The surface this nanobody covers is built around a patch of beta strands, with helices on either side and the target's N-terminal tail at one edge. It offers a tryptophan, a proline and several aliphatic side chains, with acidic residues nearby. The target is a bacterial GIY-YIG domain-containing protein.

Here is the target sequence: MERGGWTYIMTNKPRGVLYIGVTAHLAARVAQHREGLGSAFCRRYNLQRLVLAEPHSSIEEAIAREKALKAWKRAWKVALIEKVNPCWHDLADDIGLAS

And here is the starting nanobody: QVQLQESGGGLVQPGGSLRLSCAASGFTSSSNVMSWVRQAPGEGREWVSTIFGRVGIMYYADSVEGRFTIARDNVKNTLYLLMDSLKSDDTAVYYCARFVFSIDTGDYYYWGQGTQVTVSS

Structure prediction before any mutation:
């Protein structure tokens, strides 16, 4: 049993405002965002949908990916999400945060 | 006791196909997120594919997209990786990973022991 990291993207709606984050505790972090406790940015724009979650073997790898994604153009981030999640489904259901 | 057991590896010619399996048992909390990760000799681990089984979303690394398919049999609690059009660069030990999520205890990753895939001309 090992701990790694997640690089993730929150949004308010399909093609909406994007927040890129990194965490070792995805379920807890997403729950914080949904309660308005995750970040001022996420609270301001009501970013409650988890639309991308990439696992990594270590938190260091997840941080490197987060930094890379933050440097991407918005169109590239949207394309990344839509490549694998074209309907912008909320992935919270898969991590135990059902409605 | 949590266990992950990979199988299905072997020696195959370039252009060939293999199906890897990962049987999962002993998990005490539900999770629909599983991954394949590979490691070639002398290299770091490389993520291959992830499935979010409840919503039906599957991620692939650019290097395998179009050639590999991740699938899960929820009844058998078994993860598959269907590998087609294999190349020498795909030679690696392939590991299955299962994620357990909890707000209270945090997230945990369980890894199997791996199965060897060798693609040789």
């Amino acid at each position: 049993m090992e701990r790694g990291g997640w690089t993730y993207i929150m949004t308010n709606k399909p093609r909406g405002v994007l927040y890129i984050g990194v965490t070792a505790h995805l379920a807890a972090r997403v729950a914080q965002h949904r309660e308005g406790l995750g970040s001022a940015f996420c609270r301001r724009y009501n970013l409650q949908r988890l639309v991308l979650a990439e696992p990594h073997s270590s938190i260091e790898e997840a941080i490197a990916r987060e930094k890379a994604l933050k440097a991407w153009k918005r169109a590239w981030k949207v394309a990344l999400i839509e490549k694998v999640n074209p309907c912008w489904h909320d992935l919270a259901d898969d991590i135990g945060l059902a409605s | 006791q949590v266990q992950l057991q990979e199988s299905g590896g072997g020696l195959v010619q370039p252009g060939g196909s293999l199906r890897l399996s990962c049987a999962a048992s002993g998990f005490t909390s539900s999770s629909n997120v599983m991954s394949w990760v590979r490691q070639a000799p002398g290299e770091g681990r490389e993520w291959v594919s992830t499935i979010f089984g409840r919503v039906g979303i599957m991620y692939y690394a650019d290097s395998v997209e179009g050639r590999f398919t991740i699938a899960r049999d929820n009844v058998k609690n078994t993860l598959y990786l269907l590998m087609d059009s294999l190349k020498s660069d795909d030679t690696a030990v392939y590991y299955c990973a299962r994620f357990v999520f909890s707000i209270d205890t945090g997230d945990y990753y369980y890894w199997g022991q791996g199965t060897q895939v060798t693609v040789s001309s």

Every structure and binding effect we discuss is computed rather than measured, and may be mistaken. Numbering runs sequentially along each chain, without an antibody scheme.

At the start, the binder's CDR2 loop gathers around target D94. CDR3 stretches from the tail, across target W6, to the helix carrying L26 and A27, while the framework reaches target P55, E2 and K83. Each variant is made from the running best, initially this design, and compared with it.

## Variant 1: F52L and Y109T

Binder F52, in CDR2, rests against target A53, L91 and D94. Binder Y109, in CDR3, lies along target E2, R3 and G4, pairing backbones with E2. Scoring F52L with Y109T suggests poorer binding to the target.

L52 keeps only target L91, T109 has no lasting contact, and binder G53 and V55 lose their backbone hydrogen bonds to target D94. The phenyl ring may brace CDR2, though we cannot separate the two mutations.

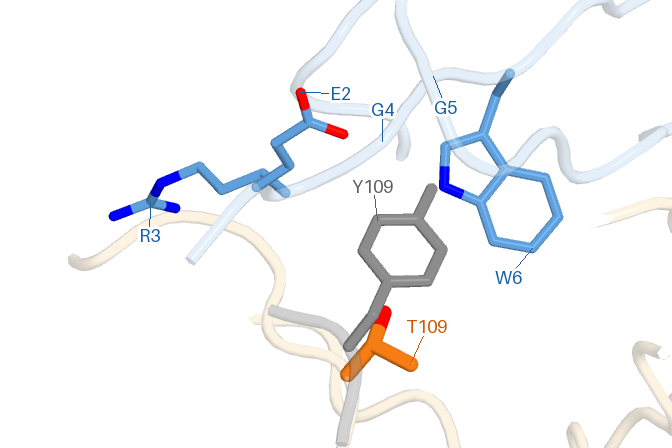
Y109T is shown with the old side chain in gray, the new one in orange and target residues E2 through W6 in blue. In every panel, a dashed line is a polar contact in that particular model; the text counts only contacts that most of the models share.

## Variant 2: Y108F and Y109N

Both tyrosines face the target's tail, Y108 touching M1 and R3, and Y109 running from E2 to G4. For Y108F with Y109N, the model expects binding to hold.

F108 finds no stable partner and N109 only grazes target E2, while binder F52 picks up target W6. The tail contacts seem dispensable, or at least easily offset. We keep the starting design.

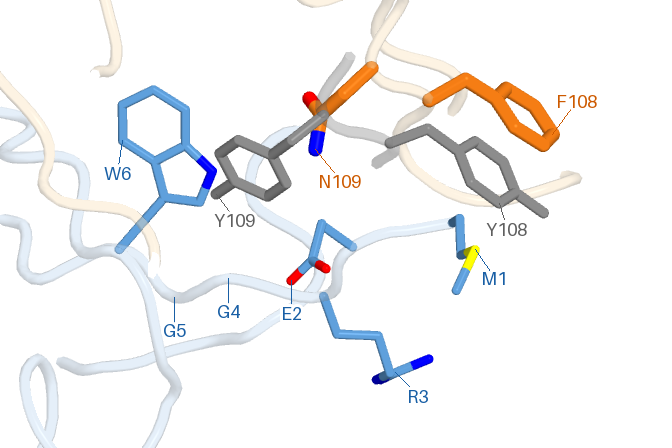
Y109N and Y108F appear beside target residues M1 through W6.

## Variant 3: G53V, F101W and D107Y

G53, in CDR2, makes a backbone hydrogen bond to target D94. In CDR3, F101 sits among target W6, L26, A27 and I95, and D107 touches H25 and L26, hydrogen bonding to the L26 backbone. The predicted summary for these mutations: a setback.

The pose shifts. V53 loses its contact, W101 meets target A27 and A28, and Y107 lies against E2, A24 and H25 without the hydrogen bond. The added bulk may not fit the original arrangement, but no single mutation is isolated.

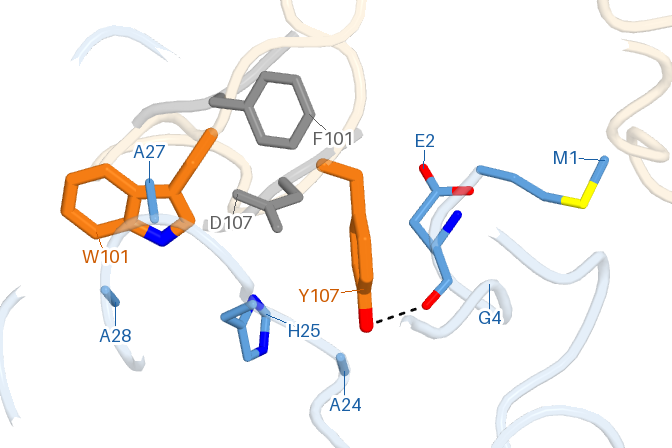
D107Y and F101W are drawn with target residues including E2, A24, H25, A27 and A28.

## Variant 4: F52R, Y109F and Y110M

Arginine replaces the ring that touches target A53, L91 and D94. In CDR3, Y109 contacts target E2 through G4, and Y110 contacts M1. The predicted grip of this variant loosens sharply.

The binder cannot be placed reliably, so we have no new contacts to read. A plausible cause is the cost of burying a charge against alanine and leucine, even with an aspartate nearby.

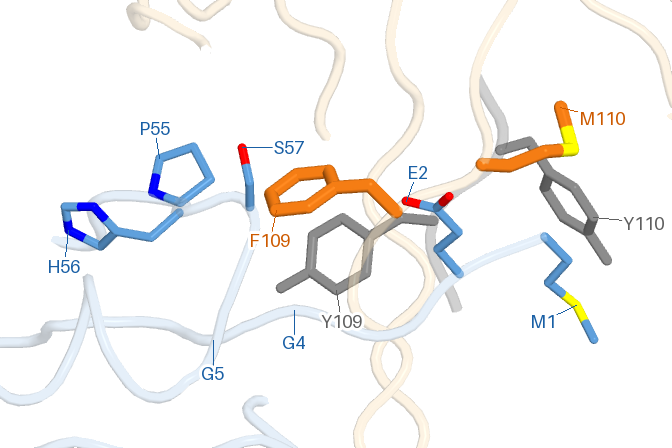
Y109F and Y110M are laid onto the earlier pose, near target M1, E2, P55 and H56.

## Variant 5: R54K and Y109H

R54, in CDR2, touches target D93 and D94, with a backbone hydrogen bond to D94, while Y109 follows the tail. The R54K, Y109H variant is predicted to bind the target about as well.

K54 retains target D93 and the hydrogen bond, and H109 bonds to the backbone of target E2. Lysine preserves the positive charge beside two aspartates, which probably makes it an easy exchange. Neither mutation is carried forward.

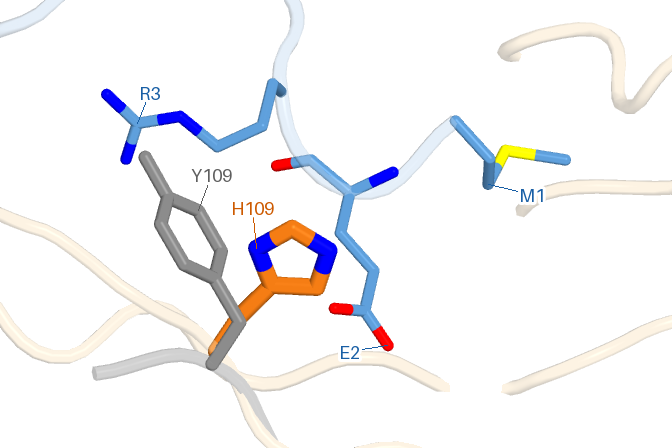
Y109H is shown near target M1, E2 and R3, with the old binder laid onto the new pose.

## Variant 6: F52K, G106L and Y109W

Along with F52 on target A53, L91 and D94, and Y109 on the tail, this variant changes CDR3 residue G106, which just brushes target H25. Scoring the three mutations suggests much poorer binding.

No trustworthy pose emerges. Lysine at position 52 may suffer the same burial penalty as arginine, although the larger side chains in CDR3 could also interfere.

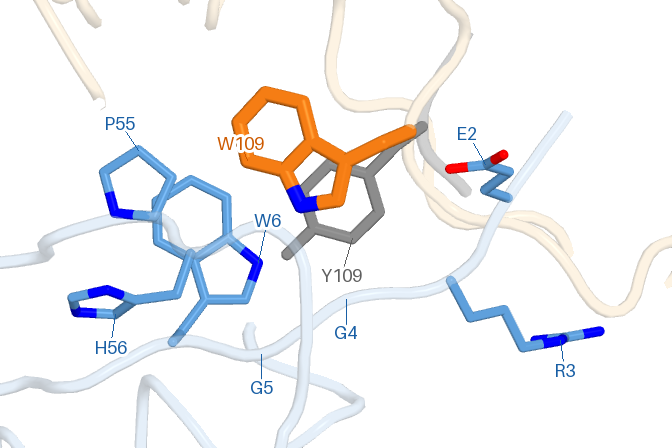
Y109W is overlaid on the earlier pose, beside target E2 through W6, P55 and H56.

## Variant 7: F52R and F99W

Two phenylalanines change: F52, against target A53, L91 and D94, and CDR3 residue F99, against target W6 and P55. For F52R with F99W, the model expects binding to fall steeply.

Again the placement is too uncertain to interpret. Binder Y109 is unchanged this time, which strengthens the suspicion about position 52, but tryptophan might also crowd the strands.

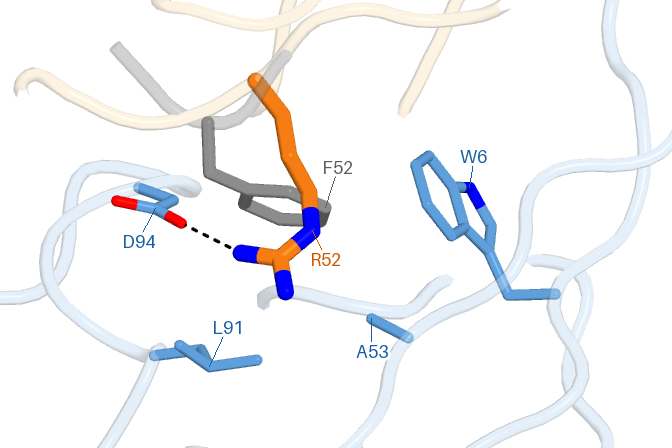
F52R is shown among target W6, A53, L91 and D94.

## Variant 8: F52D and Y108K

Now an acid replaces F52 beside target A53, L91 and D94, and lysine replaces Y108 beside target M1 and R3. The predicted summary for this pair: a large setback.

There is no dependable pose. Aspartate would remove the hydrophobic cover and could repel target D94. Charge of either sign looks unsuitable at position 52, though it always arrives with other mutations.

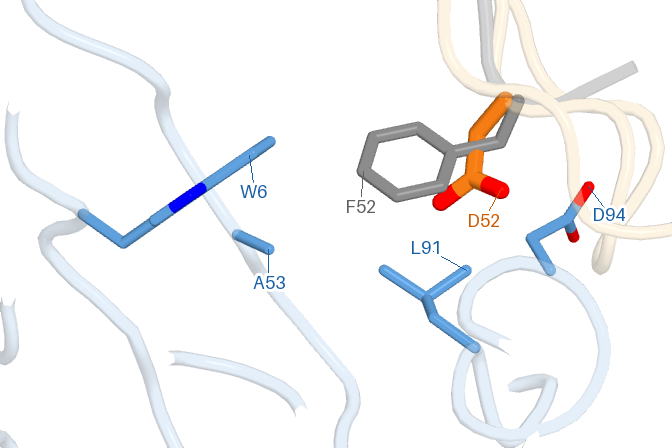
F52D is placed on the earlier pose, with target W6, A53, L91 and D94.

## Variant 9: Y108N and Y110F

Both of these CDR3 tyrosines touch target M1, and Y108 also reaches R3. The modelled grip of this variant neither tightens nor loosens.

Neither replacement holds a steady contact. Elsewhere, binder R45 loses its salt bridge to target E2, while binder W47 gains a backbone hydrogen bond to target S57. Chain ends are often mobile, which may explain why releasing this one costs little. The starting design remains the running best.

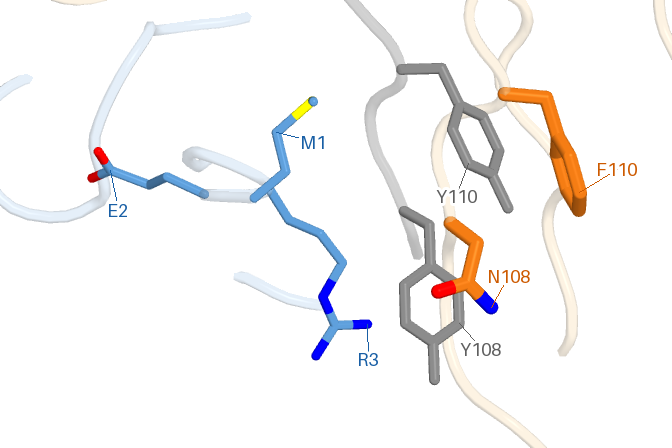
Y108N and Y110F appear with target M1, E2 and R3.

## Variant 10: N32Y, D107Y and Y110L

N32, in CDR1, lightly touches target D94. D107 sits against target H25 and bonds to the L26 backbone, and Y110 touches target M1. This variant is predicted to bind the target far worse.

Without a reliable pose, contacts cannot tell us why. Still, aspartate suits the exposed backbone NH groups at the start of a helix, where target L26 sits, and tyrosine is probably a poor substitute.

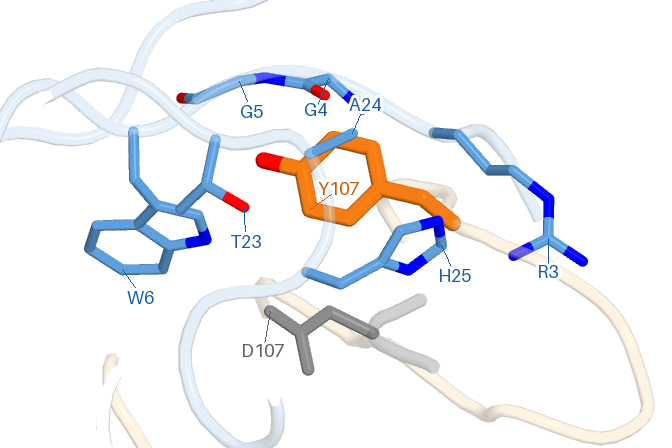
D107Y is laid onto the earlier pose, near target W6, T23, A24 and H25.

## Variant 11: Y108M and Y109I

Aliphatic side chains replace Y108, on target M1 and R3, and Y109, on target E2 through G4. Scoring Y108M with Y109I suggests better binding, and this becomes the running best.

M108 keeps target M1, and I109 keeps the backbone pairing with E2. Binder F52, V55 and I103 gain target W6, H89 and A28 respectively, while some packing on D94 and L26 goes. Isoleucine favors an extended backbone and may suit that pairing. But the W6 and H89 gains also occur in neutral variants, so the contacts do not fully explain the result.

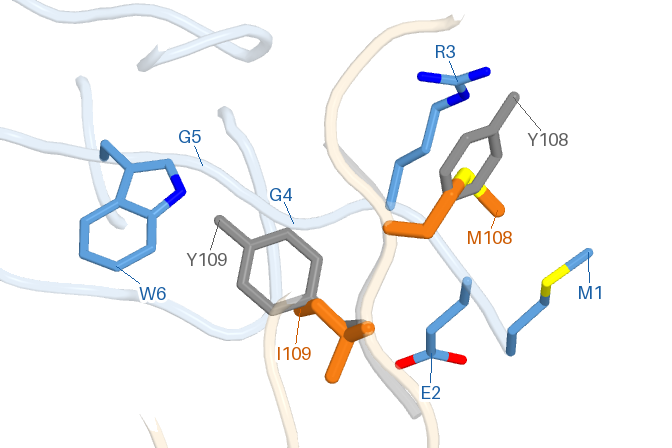
Y109I and Y108M are drawn alongside target M1 through W6.

## Variant 12: F99N and I103V

F99 covers target W6 and P55. I103, also in CDR3, now touches target A27, A28, A31 and L97. For F99N with I103V, the model expects binding to fall.

N99 scarcely reaches target W6, and V103 keeps the alanines but loses L97. Trading an aromatic ring for a small polar amide likely leaves the tryptophan and proline poorly covered, though either mutation could contribute.

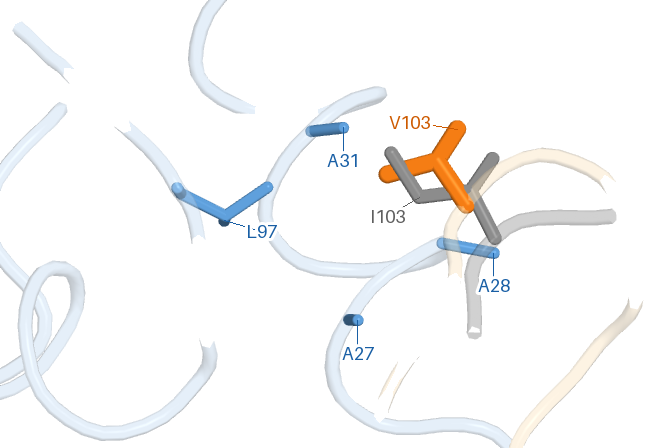
I103V is shown with target A27, A28, A31 and L97.

## Variant 13: I57V and I103V

In the running best, CDR2 residue I57 touches target V84, N85 and L91, while I103 meets the helix alanines and L97. Each loses one carbon. The predicted summary for I57V with I103V: a neutral change.

V57 keeps the same partners, and V103 keeps target A27 and A31. Valine seems sufficient at both sites, pointing to F99N as the likelier problem in the previous variant. The running best stays as it is.

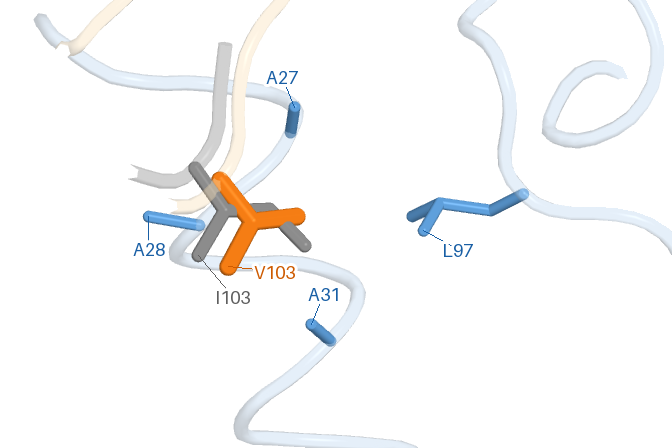
I103V appears beside target A27, A28, A31 and L97.

## Variant 14: V55S, I57V and I103V

The same two valine mutations return with V55S in CDR2. V55 touches target H89 and makes a backbone hydrogen bond to target D94. The predicted grip of this variant tightens, and all three mutations enter the running best.

S55 preserves both interactions and adds a hydrogen bond to target D94. V57 keeps its partners, and V103 covers target A27, A28 and A31. Because the valines alone are neutral, we can credit V55S in this background, probably because its hydroxyl offers the carboxylate a donor that valine's side chain lacks.

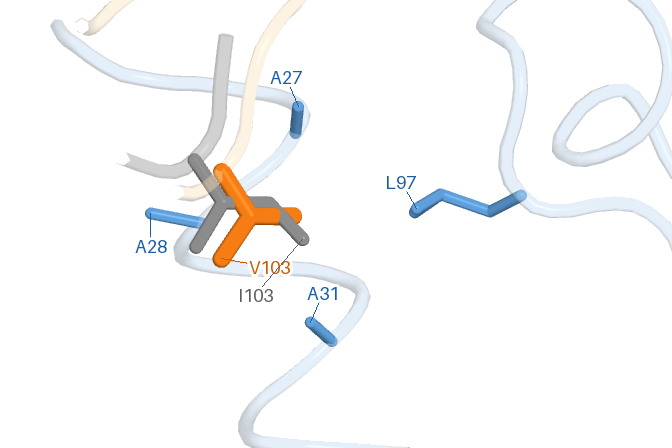
I103V is drawn against target A27, A28, A31 and L97.

## Variant 15: G53D and D107F

G53 bonds through its backbone to target D94, and D107 touches target H25 and bonds to the L26 backbone. The G53D, D107F variant is predicted to bind the target far worse.

D53 retains the backbone bond, but F107 merely skims target W6, A24 and H25. Two costs may combine here: a negative charge lands beside target D94, and a phenyl ring cannot replace the hydrogen bond to L26.

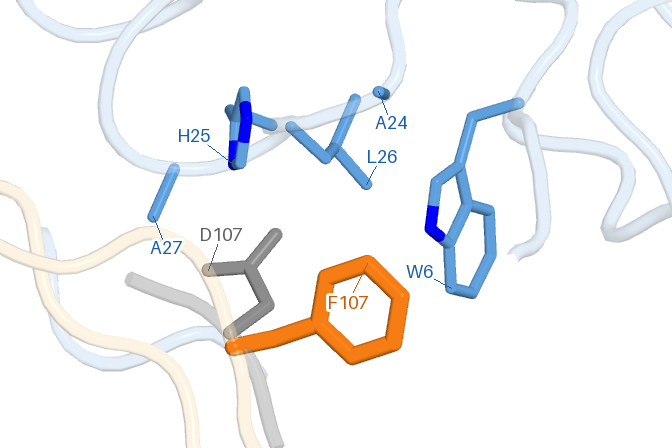
D107F is shown near target W6 and A24 through A27.

## Variant 16: S31Y and D107A

S31, in CDR1, has only a glancing contact with target D94 and I95. D107, on target H25 and the L26 backbone, shrinks to alanine. Scoring S31Y with D107A suggests poorer binding.

Y31 reaches target G96, A107 has no lasting contact, and binder N32 loses a backbone bond to target D94. Small and large replacements for D107 now both accompany setbacks, implicating the missing carboxylate, although none is tested alone.

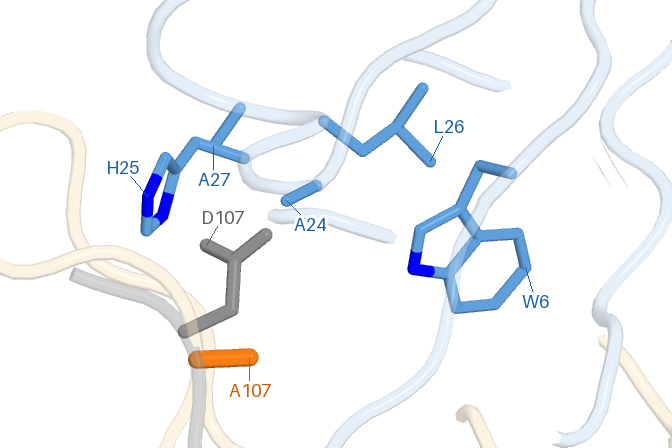
D107A appears with target W6 and A24 through A27.

## Variant 17: S29I and G53V

S29, in CDR1, has no regular partner on the target, while G53 has its backbone bond to target D94. For S29I with G53V, the model expects binding to rise, and both mutations are carried forward.

I29 still makes no steady contact, and V53 only brushes target D94, without the hydrogen bond. Binder Y59 gains target P55, but the contacts do not really explain the improvement. A change in loop shape is one possibility. Since G53V is tolerated here, the CDR3 mutations look more suspect in variant 3.

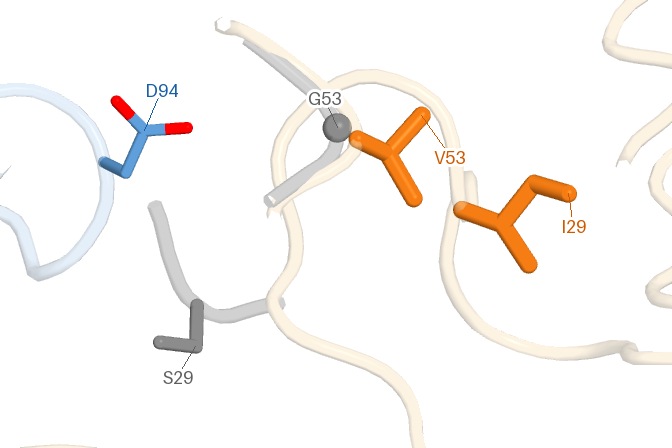
G53V and S29I are shown with target D94.

## What this target wants

That last variant is our overall best, predicted to bind far better than the start, with a confidently modelled interface. It carries S29I, G53V, V55S, I57V, I103V, Y108M and Y109I.

Here is its sequence: QVQLQESGGGLVQPGGSLRLSCAASGFTISSNVMSWVRQAPGEGREWVSTIFVRSGVMYYADSVEGRFTIARDNVKNTLYLLMDSLKSDDTAVYYCARFVFSVDTGDMIYWGQGTQVTVSS

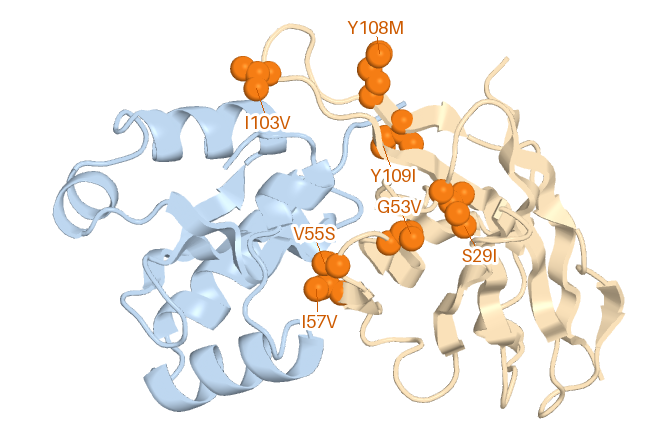
The whole final complex shows the target in pale blue and the binder in pale orange, with side chains that differ from the start as orange spheres.

The predictions favor an aromatic center. Binder F52 lies against target W6, A53, L91 and D94, F99 against W6, and F101 against W6, L26, A27 and I95. Binder W47 and Y59, never varied here, extend the cover over target P55. At binder positions 57 and 103, a modest hydrophobic side chain such as valine is enough.

Around that center, they favor short, well placed polar groups: serine at binder position 55 for target D94, and aspartate at 107 for the backbone of target L26. Binder positions 108 to 110 are more forgiving. Methionine and isoleucine together fare best at 108 and 109, although neither holds a steady contact in the final model.

What to avoid is inferred from combined mutations, so it is less certain. The predictions disfavor charging or shrinking binder F52, replacing F99 or F101, placing an acid at position 53 next to target D94, and giving up the aspartate at 107.